# A nanobody against a GntR-type helix-turn-helix protein

The starting design is a 125-residue nanobody that rests all three of its binding loops, the CDRs, on an HTH gntR-type domain-containing protein from Enterobacteriaceae.

Target sequence: MGHKPLYRQIADRIREQITCGELKPGDALPTESALQTEFGVSRVTVRQALRQLVEQQILESIQGSGTYVKEERVNYDYFSVNQF

Starting design: QVQLVESGGGSVQAGGSLRLSCAASGQTSSIKKVGWFRQAPGKEREGVAALIIALGTTYYADSVKGRFTVSLDNAKNTVYLQMNSLKPEDTALYYCAAGTGIDDPPDDPAGYDYWGQGTQVTVSA

Modelled complex:
């Protein structure tokens, strides 16, 4: 085998899309269902990939609305309440 | 439905090269991974190489790494297996396979929904 877990591969692909500009800060990601279809993977795998990216502060999950590319590039504590 | 047709098999001396082709037809937009498997007489079918299309990642069995290359020509709906530095141990019936999901490991035949009839590769010493 010799390769990383599937959910990490998907997370790396999404991170690549952000880095190259296919997904821009503030953009909504496709739905979990659409991501399942695009990659041909289970919902569990999609959720694991998205969770990793949210934990890494690359994405933001807004309950009832979706998952978005974070507007702030680097922030160790939440967004810094003085972002304005 | 997807149909897979292999070609390019044959006999070659050790150290030689062959390129296998697998032409896909039908509802090919549902295919998320393609793979090559082989089965020698008296042995179990084993995964040789695979390509996960959306991720652009490849898998190779340890026994073929550095010698075999899998690739895809989307315009022709054709997957290739370039086999270099062939050894007698590579002698087998080679199968092309396609899967609609990628949750199963790429070397697991259970993850593949469509199979070709196979093409024979024979490598003489």

Numbering is sequential along each chain, not by an antibody scheme. CDR1 meets the end of the target helix carrying T37 to F39, CDR2 lies across F39 and the helix carrying Q9 to R13, and CDR3 follows the target loop from G40 to S42. All structures and effects here come from computational prediction, so real binding may differ.

## The rim and the helix end

The first variant combines Y59G in CDR2 with T100S in CDR3. Binder Y59 lies against target M1, and T100 grazes target G40. What is the effect on binding?

Neutral, by prediction. G59 only brushes M1, and S100 still grazes G40, suggesting that the ring's contact with M1 is worth little. The starting sequence remains the working design, which is replaced only when a variant improves on it.

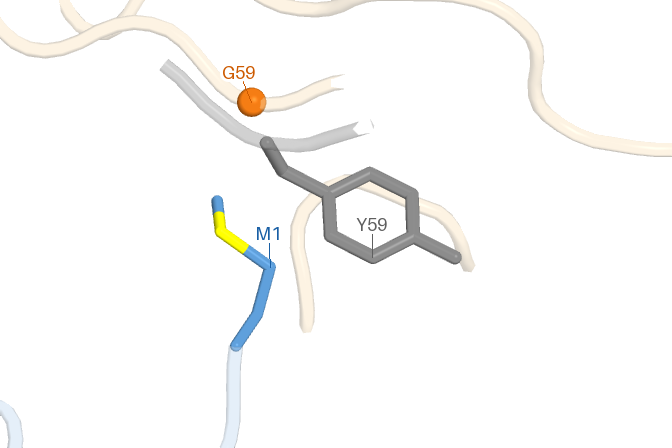
Y59G beside target M1, with the old side chain gray, the new one orange and target residues blue. Dashes in these pictures mark polar contacts in a single prediction; some don't hold up in repeat predictions, and the text doesn't count them.

Binder K32, in CDR1, hydrogen-bonds to the backbone of target T37, while P106, in CDR3, rests on target M1. Does K32G with P106A improve on the working design?

No, predicted binding declines, and the nanobody has no reliable placement. Glycine cannot supply lysine's side-chain hydrogen bond, though either change could be responsible.

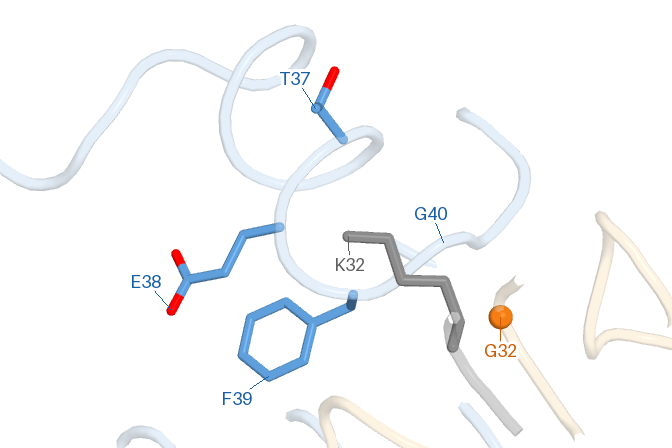
K32G near target T37, E38, F39 and G40.

K32N replaces the same T37-bonding lysine, and P105M replaces a CDR3 proline with no lasting target contact. Would you expect the pair to help engagement?

No, it should hinder engagement. No convincing complex emerges. Asparagine may be too short to reach the helix end, or losing proline may loosen CDR3.

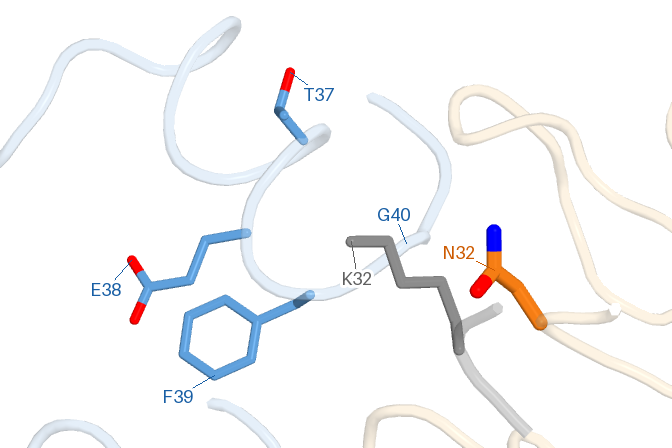
K32N alongside target residues T37 to G40.

## CDR3 and the neighbouring surface

Binder I102 nestles against target L6 and V41 and bonds backbone to backbone with G40. What is the binding consequence of I102Y together with K32H, at the T37 contact?

Reduced binding is predicted, with no settled arrangement. Tyrosine may crowd the space that isoleucine fills, and histidine lacks lysine's reach, but their effects cannot be separated.

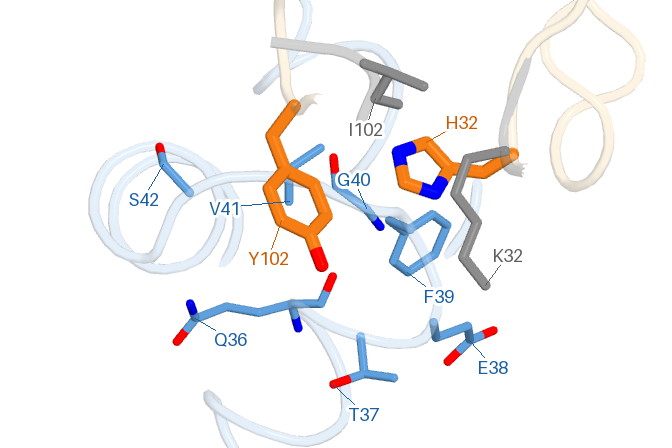
I102Y and K32H overlaid on the earlier pose, with target Q36 to S42.

Binder D103 touches target V41 and hydrogen-bonds to T45 and the backbone of S42. How would you characterise the impact on the bound state of D103Y plus K32W, which again replaces the lysine at target T37?

The modelled bound state is destabilised, and its geometry becomes uncertain. Both changes put large rings where charged groups meet the target's backbone, plausibly disrupting those bonds.

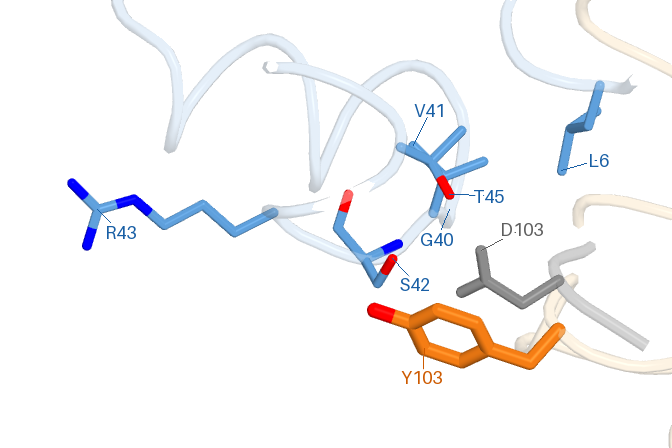
D103Y overlaid on the earlier pose, near target V41, S42 and T45.

Binder A54, in CDR2, touches target F39, and I102 covers target L6 and V41. Does A54D with I102A leave the target more firmly bound?

No, less firmly, according to a prediction that finds no clear docking position. Alanine could leave the hydrophobic patch underfilled, although the new charge is also a suspect.

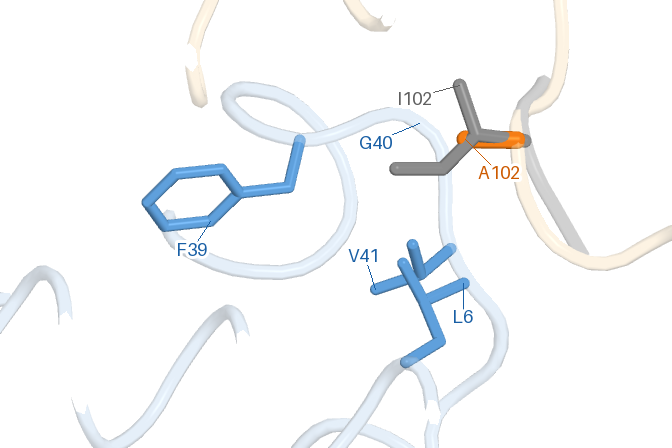
I102A among target L6, F39, G40 and V41.

A54D, at the F39 contact, is now paired with T100R, at the position that skims target G40. What is the effect on binding?

Neutral, as computed. D54 gives up F39 and bonds through its backbone to target R13, R100 still skims G40, and binder K32 adds a bond to the backbone of target E38. Since aspartate is tolerated here, I102A is the likelier cause of the previous decline.

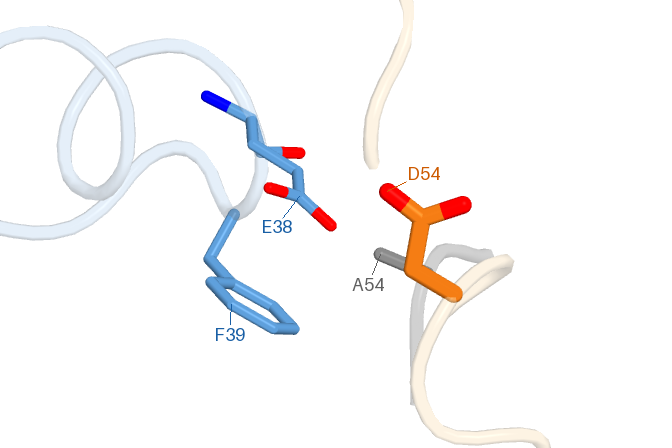
A54D beside target E38 and F39.

D103T alone replaces the aspartate that meets target V41, S42 and T45. Is binding improved over the working design?

No, predicted binding declines, and no dependable pose remains. This isolates position 103. A carboxylate can accept hydrogen bonds from both a backbone amide and a hydroxyl, an arrangement that neutral, branched threonine probably cannot reproduce.

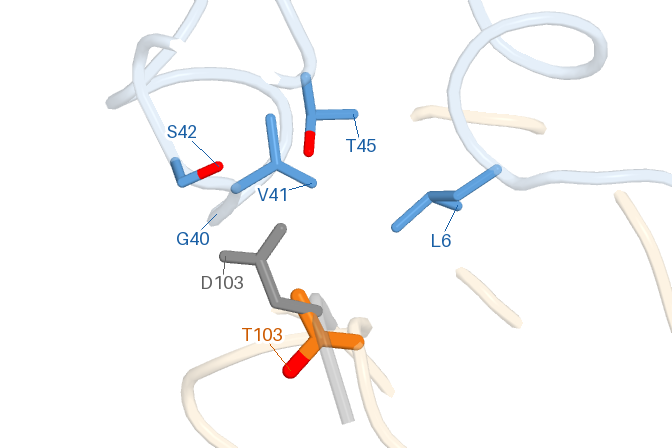
D103T with target L6, G40, V41, S42 and T45.

## Around target F39 and Q9

K32R replaces the lysine bonded to target T37, and P106F the proline lying on target M1. Would you expect them to help the binder engage?

Yes, they should help greatly, and this variant becomes the working design. R32 bonds to the backbones of target T37 and E38 and lies along F39 and G40, while F106 makes no steady contact. In CDR2, T57 gains a bond to target Q9, the T58 backbone bonds to target H3, and Y59 trades M1 for H3. Arginine generally suits the exposed carbonyls at a helix end, but neither change can be credited alone.

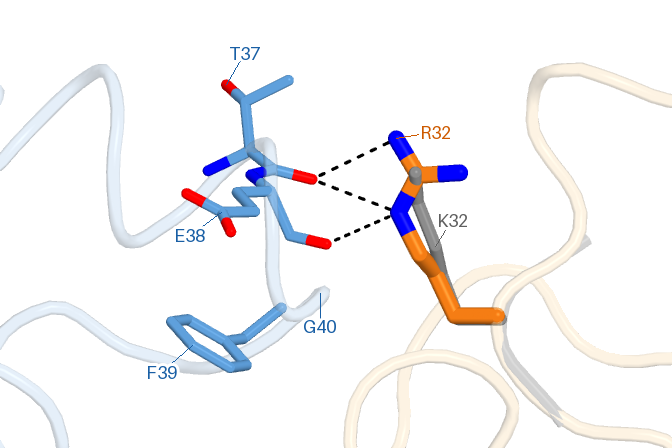
K32R against target T37, E38, F39 and G40.

A54Y puts an aromatic ring in place of the methyl group touching target F39. How would you summarise the consequence?

Reduced binding is expected. Y54 lies against target E38 instead. Aspartate also leaves F39, without an evident penalty, so the trouble may be accommodating the bulky ring.

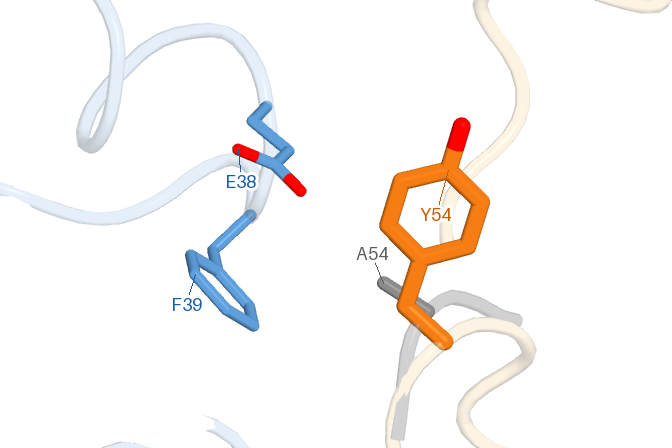
A54Y next to target E38 and F39.

Binder T57 bonds to target Q9, and I102 contacts target L6, G40 and V41. What impact do T57N and I102V have on the bound state?

It is strongly destabilised in the prediction, with no trustworthy placement. Valine is just one carbon smaller, so the fit may be exacting, but asparagine could equally be upsetting the Q9 bond.

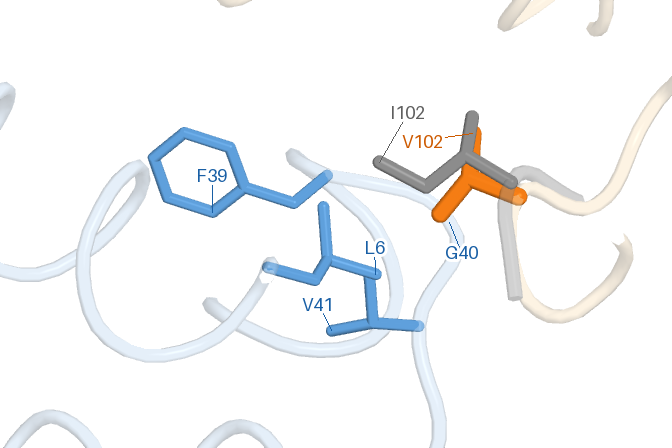
I102V overlaid on the earlier pose, with target L6, F39, G40 and V41.

Binder R32 spans target T37 to G40, and D103 bonds to target S42 and T45. Do R32N and D103N hold the target more firmly than the working design does?

No, far less firmly by prediction, and the complex is poorly defined. N32 loses reach and charge, while N103 keeps aspartate's shape without its charge. Both contacts with the target's backbone may suffer.

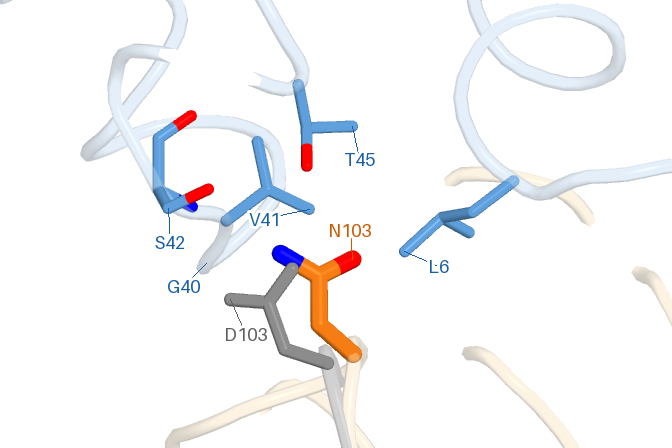
D103N overlaid on the earlier pose, near target V41, S42 and T45.

Binder L55, in CDR2, sits among target Q9, I10, R13 and F39. What, briefly, is the effect of L55M?

Strongly negative, in the model, which no longer places the nanobody with confidence. Methionine is also hydrophobic, so this site between helices seems to need leucine's compact, branched shape.

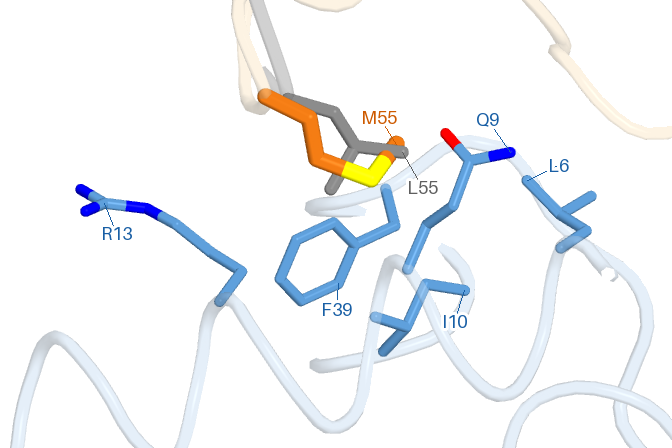
L55M among target L6, Q9, I10, R13 and F39.

In CDR2, I52 has no persistent target contact, and A54 touches target F39. Does I52L with A54R improve binding?

Yes, predicted binding improves, and both changes enter the working design. L52 lightly touches target L6 and Q9, R54 bonds to the backbone of target E38, and binder R32 now also leans on E38. The gain could come from the added polar contact or from leucine subtly reseating CDR2.

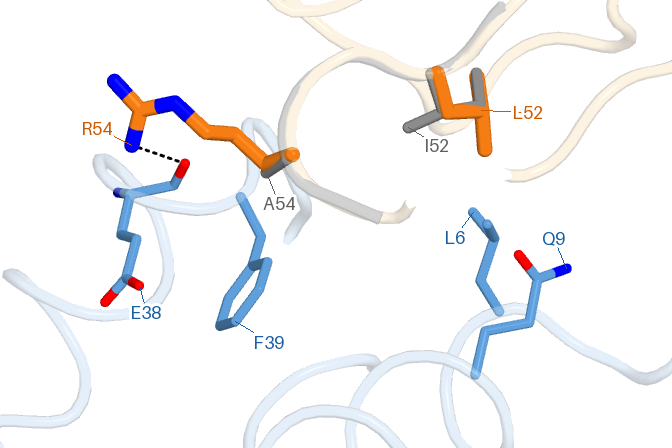
A54R and I52L with target L6, Q9, E38 and F39.

R32K and R54A restore the original residues where both arginines bond to the backbone at the target's helix end. Would you expect this to help engagement?

No, predicted engagement seems unaffected, and the working design keeps its arginines. K32 bonds to target T37 and touches G40, while A54 rests on target F39 and bonds through its backbone to R13. This variant differs from the start only by I52L and P106F, which suggests that they contribute more to the earlier gains than their sparse contacts explain.

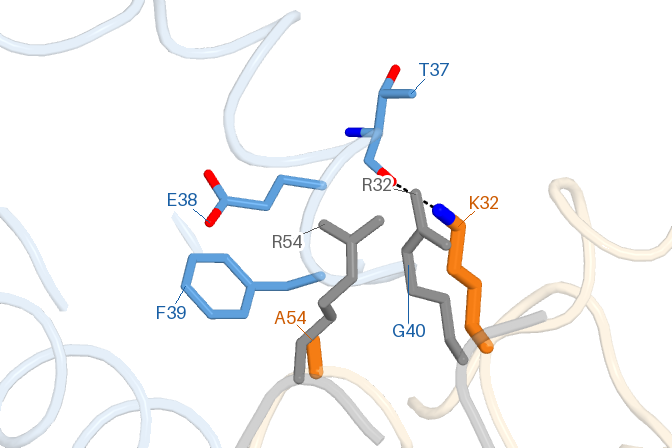
R32K and R54A beside target T37 to G40.

## The CDR2 and CDR3 faces

Binder T57 touches target H3 and bonds to Q9, while D103 lies on target V41 and bonds to S42 and T45. How would you characterise the bound state with T57L and D103R?

It is predicted to be greatly destabilised, with no well-defined pose. Leucine lacks threonine's hydroxyl, and arginine reverses the charge at 103 while adding bulk. Either could account for the loss.

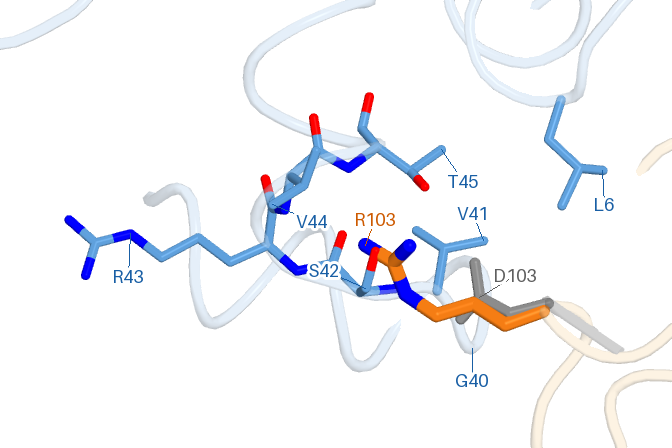
D103R overlaid on the earlier pose, with target L6 and G40 to T45.

Binder D104, in CDR3, makes no steady contact with the target. Does D104I leave the target more firmly bound?

Yes, more firmly by prediction, and the change joins the working design. I104 has no steady contact either, and binder T57 stops touching target H3, so the contacts do not explain the gain. An effect on loop shape is one possibility.

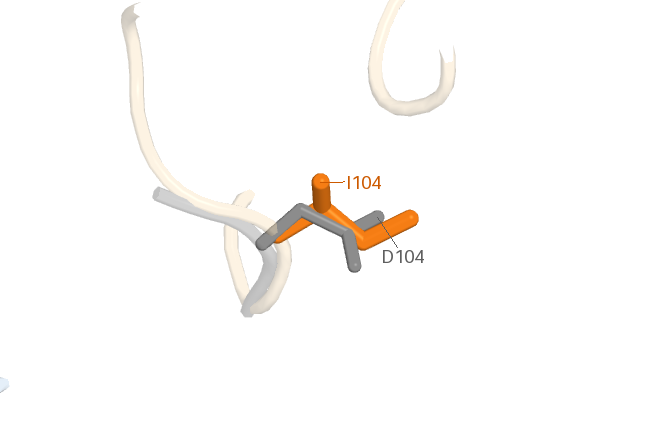
D104I, with no target residue close enough to be drawn.

Binder R54 now only brushes target R13, E38 and F39, while D103 touches target V41 and bonds to the S42 backbone. What is the binding consequence of R54G with D103P?

Sharply reduced binding is predicted, and the placement is unreliable. Proline removes the carboxylate and constrains the backbone. Given the result with D103T, it is the likelier cause, though glycine may also loosen CDR2.

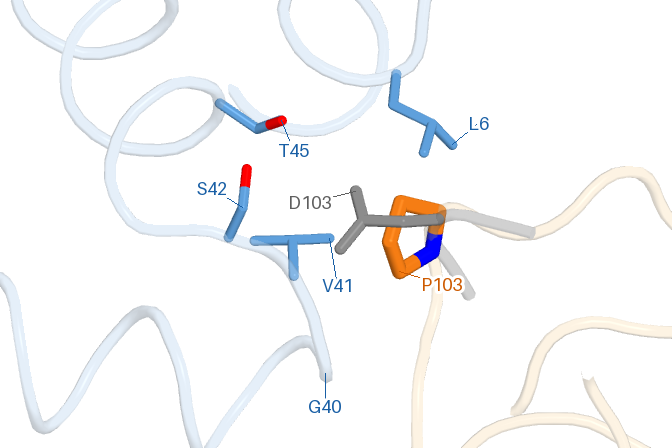
D103P overlaid on the earlier pose, near target V41, S42 and T45.

Binder L55 fits among target Q9, I10, R13 and F39, and Y59 rests on target H3 and bonds to Q9. What is the effect of L55V with Y59V?

Strongly negative, as modelled. V55 reaches only F39, and V59 has no lasting contact. The shorter side chains apparently give up much of CDR2's hold on the target's N-terminal region.

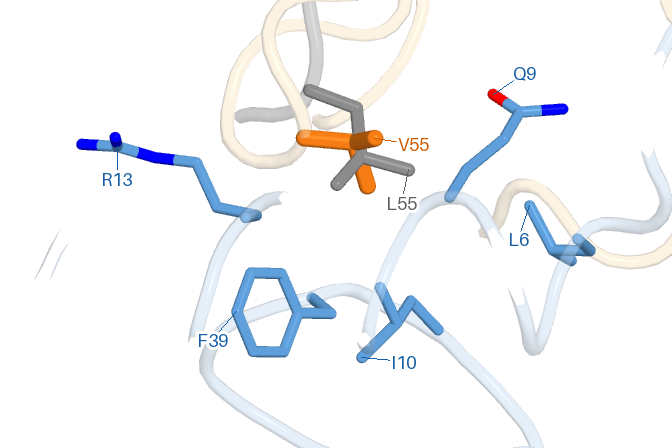
L55V among target L6, Q9, I10, R13 and F39.

## The whole interface

The best design carries K32R, I52L, A54R, D104I and P106F. Its predicted binding is far better than that of the starting design, and its interface is modelled with confidence.

Final design: QVQLVESGGGSVQAGGSLRLSCAASGQTSSIRKVGWFRQAPGKEREGVAALLIRLGTTYYADSVKGRFTVSLDNAKNTVYLQMNSLKPEDTALYYCAAGTGIDIPFDDPAGYDYWGQGTQVTVSA

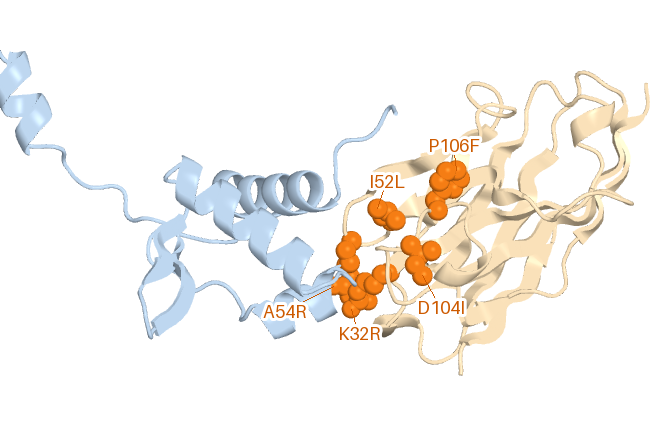
The final complex, with the target pale blue, the binder pale orange and side chains that differ from the start as orange spheres.

The predictions favor a closely fitted centre: leucine at binder position 55, between the target's helices, and aspartate at 103, facing the backbone of target S42. Single changes support both. Isoleucine at 102, over target L6 and V41, and hydroxyl-bearing T57 and Y59, beside target Q9, also appear worth keeping, though that evidence comes from paired changes. At 32, a long, positive side chain suits the helix end, and either lysine or arginine serves.

Around this centre, the predictions favor hydrophobic I104 and probably L52 and F106, despite little direct contact. Position 54 accepts alanine, aspartate or arginine in the combinations tried, but fares worse with tyrosine. The changes to avoid are those that reshape L55 or I102, remove the carboxylate at 103, or put a short or aromatic residue at 32, however conservative some of them look.